Engineer: This site on TnpV, a transposon-encoded protein from Eubacterium, mixes greasy helical surface with charged and polar side chains. How does a binder cover the first without stranding the second?

The target is: MEKEKKTILEEIAPELQYVQNGDYRIPNIIDSSSKKVKKLNHWGHQYAEYFRGILKGGPYDFALMEGVLNQRCYEVGERAEEMYQSIYRRMCQEEKIEEIKKTDYRRAVALLEKIQSEATEVVLQEVVYDNDLDWLPEA

The starting 86-residue minibinder is: SEDERELGSALMELLKDPSEENGNRFAKAMQKAGMNIFVGEFGLRKILEKLKDEKKREIFIKAYNKLKSQGESVKEVVRIFLVELL

Predicted starting complex, target first:
Amino acid sequence: MEKEKKTILEEIAPELQYVQNGDYRIPNIIDSSSKKVKKLNHWGHQYAEYFRGILKGGPYDFALMEGVLNQRCYEVGERAEEMYQSIYRRMCQEEKIEEIKKTDYRRAVALLEKIQSEATEVVLQEVVYDNDLDWLPEA
Amino acid sequence: SEDERELGSALMELLKDPSEENGNRFAKAMQKAGMNIFVGEFGLRKILEKLKDEKKREIFIKAYNKLKSQGESVKEVVRIFLVELL
């Protein structure tokens, strides 16, 4: 007989570790029960601050949000950074900053500052200032 | 000013040794000096990657000294360098 085949949990969630306990297996819940706080980029911090503002007067969600809010802020922050870099690269190409810095560094500096400011405004409006609450767990 | 002197020192240490520690010092010095150019975690990694090239670092050190001798402020030198590094 071949070795015991994996349970469905072992196949779907390989990060779960199973330990032998008699004739049955139990998940190793030590790592799965401790939620690590993910380090937020600055967009994630801005979203966290924004989101707390829209929950003003909604204390119900505070007790439920500890690990869920951090994960959401992290996801928003990573998505915002990806959009920012995409916009930044596109605007640098459109404004031809590589050509301008060859002949006029001071103009290239001003252009870099403008590009960053405009990309930031777009990312704040499109990604960070998100009013969606559907990610919250139900009561 | 004191913040501008620290910015210059942090830039020169970063150009001498492009470590994460010196990069973080430089990013903090930029914030304290009130720079309008943003360097986030991704921007800092990009700067450190580009500064792995020793010949490029030597060019920047020479450029720093030349621009300073021409009367440029530390903040303006940093702005010029960030156009190349970001």

Analyst: It begins with loop residue I37 against target L112, F42 in helix 3 against target E81 and Q85, and helix 5 along target K101, Y105 and V109. All structures and outcomes here are computed, with no experimental check. Each candidate is compared with the parent sequence, meaning the best design so far.

Engineer: After the binder substitution E41L, does binding go down?

Analyst: Yes, predicted binding drops. E41, in helix 3, only grazes target K39 and L40, and the leucine candidate has no reliable placement. Such faint contacts do not explain the loss.

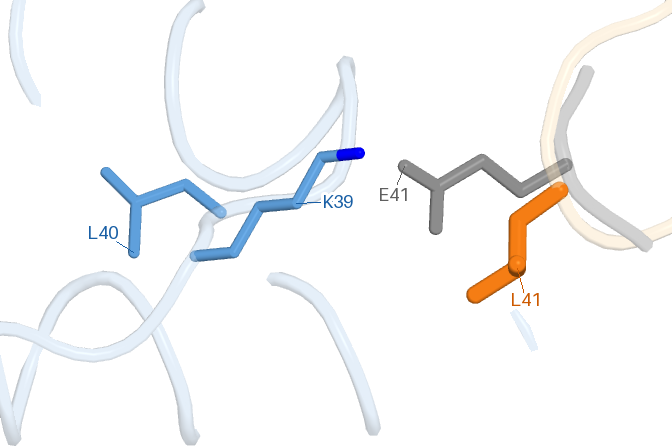
E41L overlaid on the parent's pose, with the old side chain gray, the new one orange, and target K39 and L40 blue. Each close-up shows one of several predicted models, with close polar atoms joined by dashes; the description keeps to bonds found in a majority of the models.

Engineer: With R79P and V83I together, does it bind less or more avidly?

Analyst: Less avidly, by prediction. In the parent, R79 forms a salt bridge with target E113, and V83 nestles against target K101, A108 and V109. The candidate's pose is uncertain. Proline may disrupt helix 5, but this pair cannot separate the two effects.

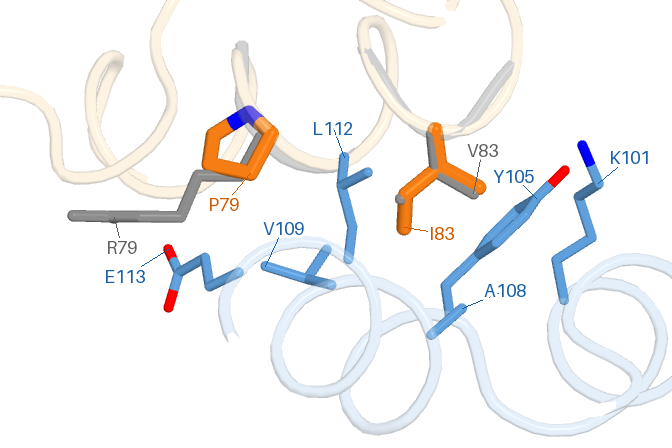
R79P and V83I overlaid on the parent's pose, near target K101, A108, V109 and E113.

Engineer: Is binding better after V83A, or not?

Analyst: No, it is predicted to be worse. No dependable pose emerges, and alanine is probably too small to fill valine's space between target K101, A108 and V109.

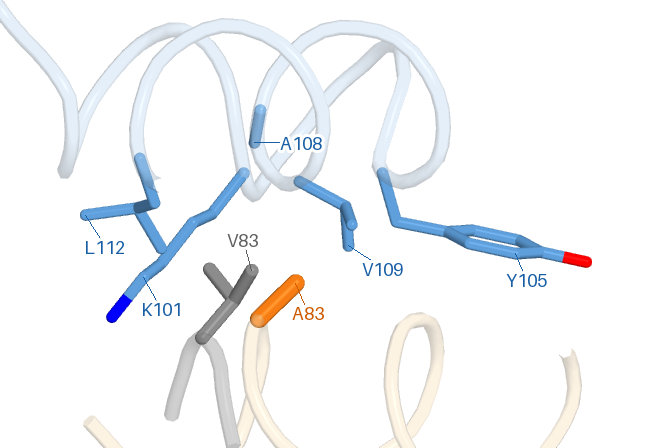
V83A with target K101, Y105, A108, V109 and L112.

Engineer: Rate V83Y as positive, negative or null for affinity.

Analyst: Negative, most likely, as modelled. The binder again lacks a clear placement. Tyrosine may overfill the space that alanine underfills.

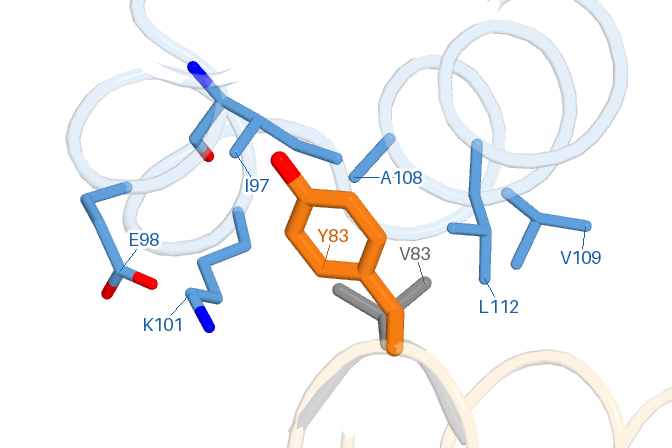
V83Y overlaid on the parent's pose, near target K101, A108 and V109.

Engineer: Does L86E show enhanced affinity over the parent sequence?

Analyst: No, computed affinity is diminished. The binder's terminal leucine just brushes target Y88 and Q116, and with glutamate the pose is unresolved. Charge may be unwelcome beside that aromatic ring, though the evidence is thin.

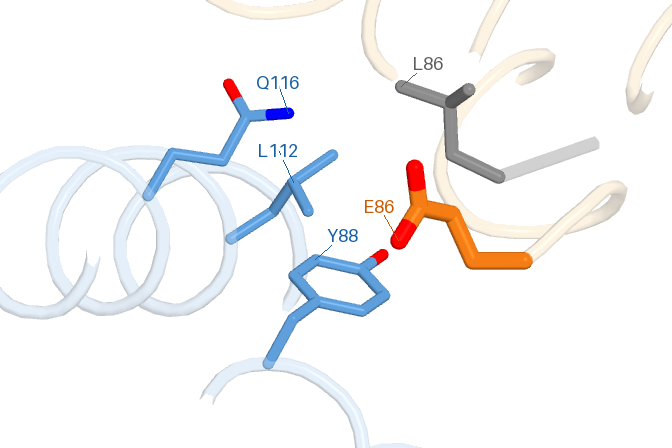
L86E overlaid on the parent's pose, near target Y88, L112 and Q116.

Engineer: After R45K and R79D, does binding fall?

Analyst: No, predicted binding rises, and this becomes the parent sequence. Position 45, in helix 3, has no lasting target contact before or after. D79 still rests on target V109, but trades the salt bridge to target E113 for an encounter between like charges. The pose shifts, bringing binder E41 against target N41. The contacts at the substituted positions do not explain the gain, and neither substitution can be credited alone.

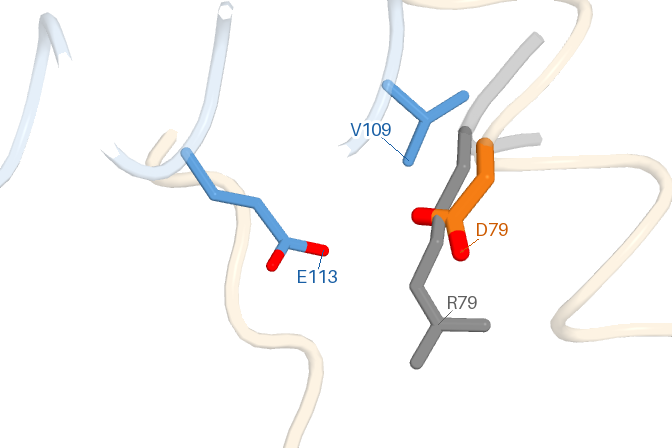
R79D with target V109 and E113.

Engineer: Does the E84T candidate bind less or more avidly than this parent?

Analyst: Less avidly, the prediction says. E84, in helix 5, makes a salt bridge with target K101 and a hydrogen bond to target Y105. Short, neutral threonine presumably cannot replace these, and its pose is unreliable.

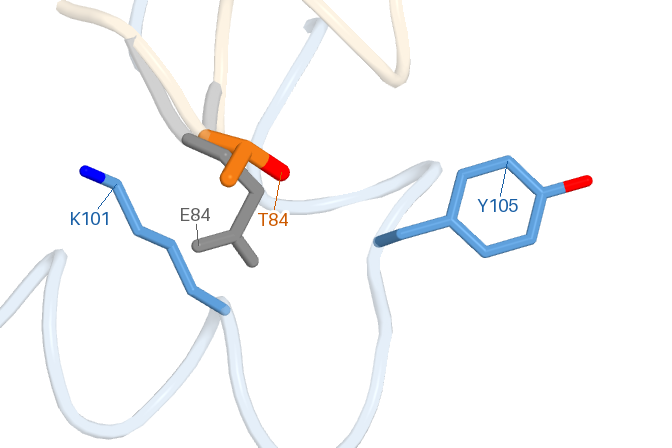
E84T with target K101 and Y105.

Engineer: Is binding better after V83I alone?

Analyst: No, modelled binding is worse. Isoleucine keeps target K101, A108 and V109, but exchanges target Y105 for L112 as the binder shifts. Together with alanine and tyrosine, this suggests a space sized closely to valine.

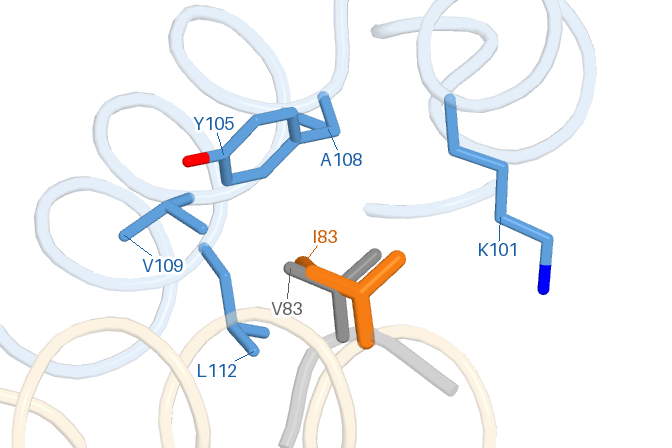
V83I with target K101, Y105, A108, V109 and L112.

Engineer: How does N36D rate for affinity?

Analyst: Strongly negative, by prediction. Binder N36 lies in a loop against target E113, and the aspartate candidate cannot be placed with confidence. The shape hardly changes, so repulsion is a plausible cause, even though binder D79 is tolerated near the same glutamate.

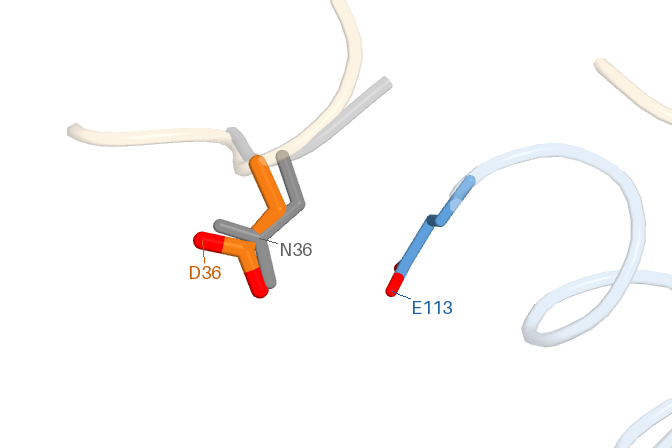
N36D overlaid on the parent's pose, beside target E113.

Engineer: Does G43E enhance affinity?

Analyst: Yes, predicted affinity is greatly enhanced, and the substitution is carried forward. Glycine has no stable target contact, whereas glutamate reaches from helix 3 to hydrogen-bond with target Y84 and Q116 and lean on the tyrosine. Its carboxylate can accept bonds from both hydroxyl and amide donors, which probably anchors the helix.

The pose also shifts. Binder F42 gains target Y84 and Y88, and V83 regains a backbone hydrogen bond to target K101. Binder E84 loses its hold on that lysine, and L86 loses a backbone bond to target Y88.

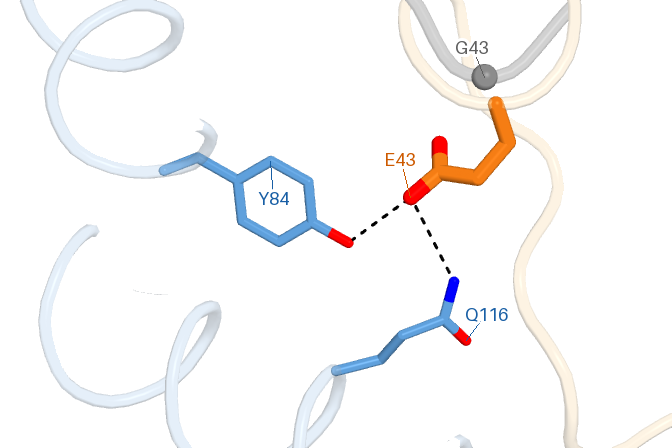
G43E with target Y84 and Q116.

Engineer: After E43K, does binding go down?

Analyst: Yes, computed binding falls sharply, and no trustworthy pose remains. Lysine reverses the charge and cannot accept hydrogen bonds from target Y84 and Q116, which supports the idea that an acceptor belongs here.

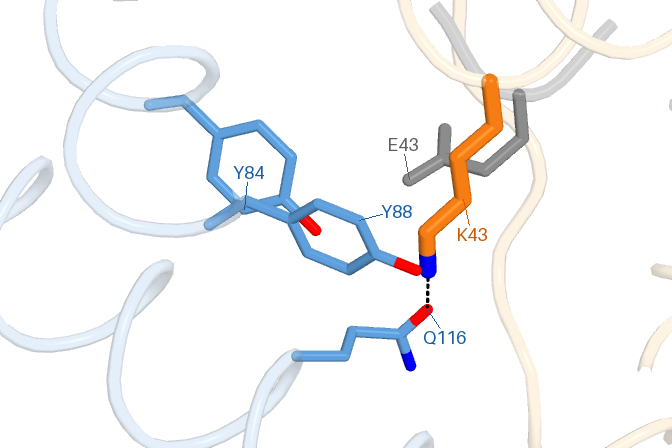
E43K with target Y84, Y88 and Q116.

Engineer: With E41F and L86I, does it bind less or more avidly?

Analyst: Far less avidly, as modelled. In this parent, E41 touches target N41 and hydrogen-bonds to the backbone and side chain of target H42, while L86 rests on target L112. The candidate's placement is uncertain. Phenylalanine cannot make those bonds and isoleucine branches differently from leucine, so either could be responsible.

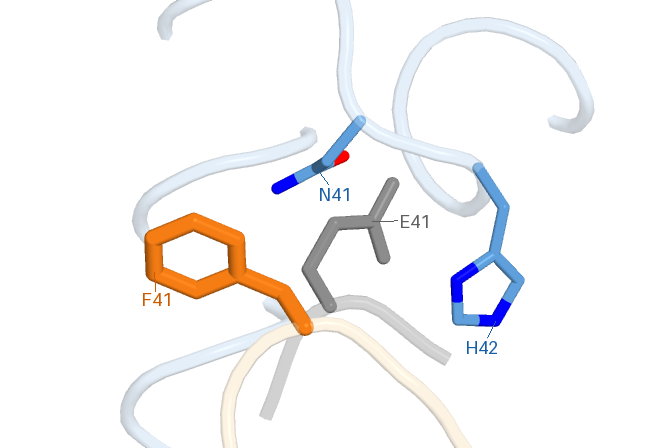
E41F with target N41 and H42.

Engineer: Is binding better after E41D, or not?

Analyst: Not better; the prediction is about unchanged, so the parent stays. The shorter aspartate loses the bonds to target H42 and only skims target N41, but also escapes the like charge of target E81. Binder F38 moves from target H42 to Y84 and Q116. Given the leucine result, polarity may matter more here than those particular bonds.

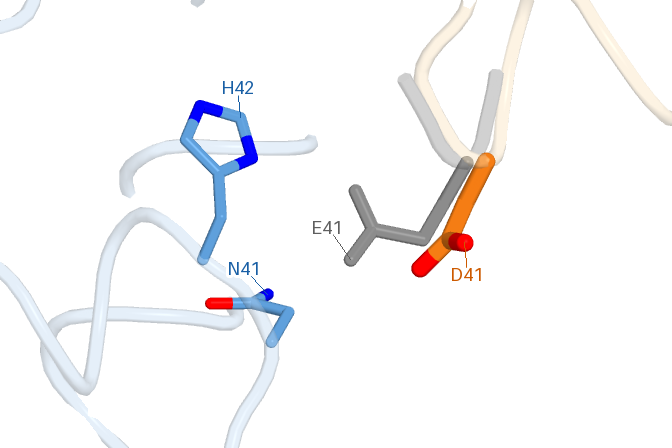
E41D with target N41 and H42.

Engineer: Rate F42I as positive, negative or null.

Analyst: Null, most likely, for predicted affinity, and phenylalanine stays. Its ring covers target Y84, Q85 and Y88, while isoleucine meets target E81 and Q85. Binder E41 loses target N41 and H42. However, binder E43 gains a hydrogen bond to target Q85, albeit near the acidic E81, and binder E72 gains a salt bridge to target R106. These changes may cancel out.

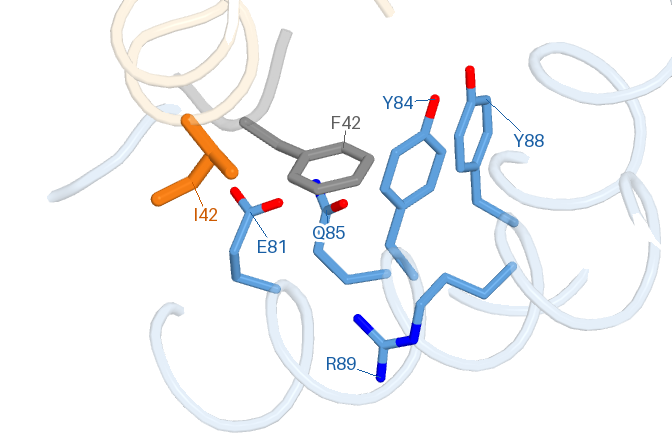
F42I with target E81, Y84, Q85, Y88 and R89.

Engineer: Does G40M show enhanced affinity over the parent sequence?

Analyst: Yes, enhanced in the prediction, and it becomes the new parent. The loop glycine has no persistent contact, whereas methionine lies against target H42. Binder F38 leaves that histidine for target Y84 and Q116. The same move accompanies E41D without benefit, so methionine's added packing is the likelier explanation.

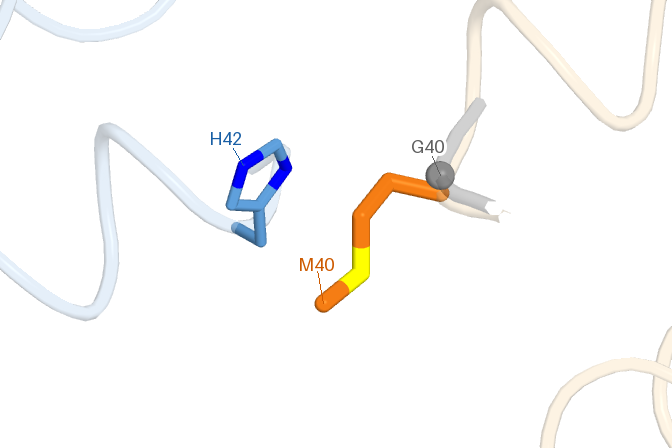
G40M with target H42.

Engineer: After F38L, does binding drop?

Analyst: No, predicted binding stays about level, and the parent is kept. Leucine retains the packing and backbone hydrogen bond with target Q116 but loses target Y84, while binder I37 loses target E113. The aromatic ring appears dispensable at this loop position.

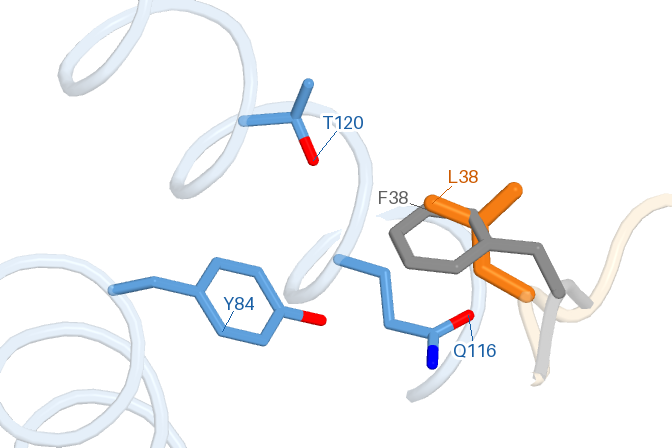
F38L with target Y84, Q116 and T120.

Engineer: Which design is best overall?

Analyst: The one carrying G40M, G43E, R45K and R79D. It is predicted to bind far better than the start, with a confidently modelled interface.

Its sequence is: SEDERELGSALMELLKDPSEENGNRFAKAMQKAGMNIFVMEFELKKILEKLKDEKKREIFIKAYNKLKSQGESVKEVVDIFLVELL

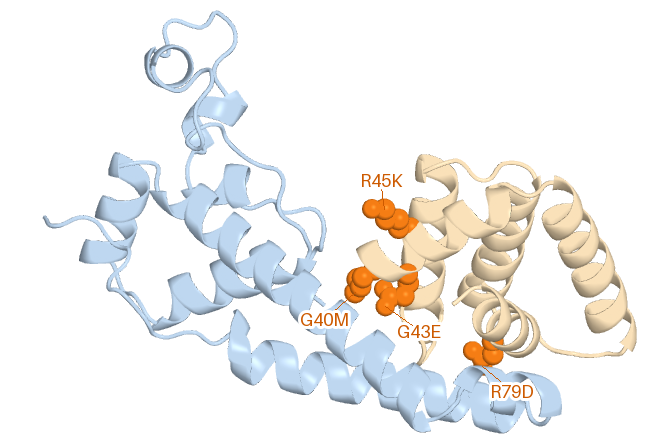
The final complex, with the target pale blue, the binder pale orange, and side chains that differ from the start as orange spheres.

Engineer: So what does this target want from a binder?

Analyst: The predictions favor glutamate at binder position 43, bonding to target Y84 and Q116, methionine at 40 against target H42, and valine at 83 among target K101, A108 and V109. Around these, binder I37 and L86 cover target L112, and binder I80 covers target Y105. Positions 38 and 42 accept the aromatic and aliphatic hydrophobes tried, and 41 accepts either acid. Glutamate beats threonine at 84, although its salt bridge is absent from the final interface. K45 and D79 are supported only as a pair.

The predictions argue against aspartate at 36, lysine at 43, glutamate at 86 and resizing valine 83. Hydrophobes at 41 also look unfavorable, as does proline in helix 5, though proline is never tried alone.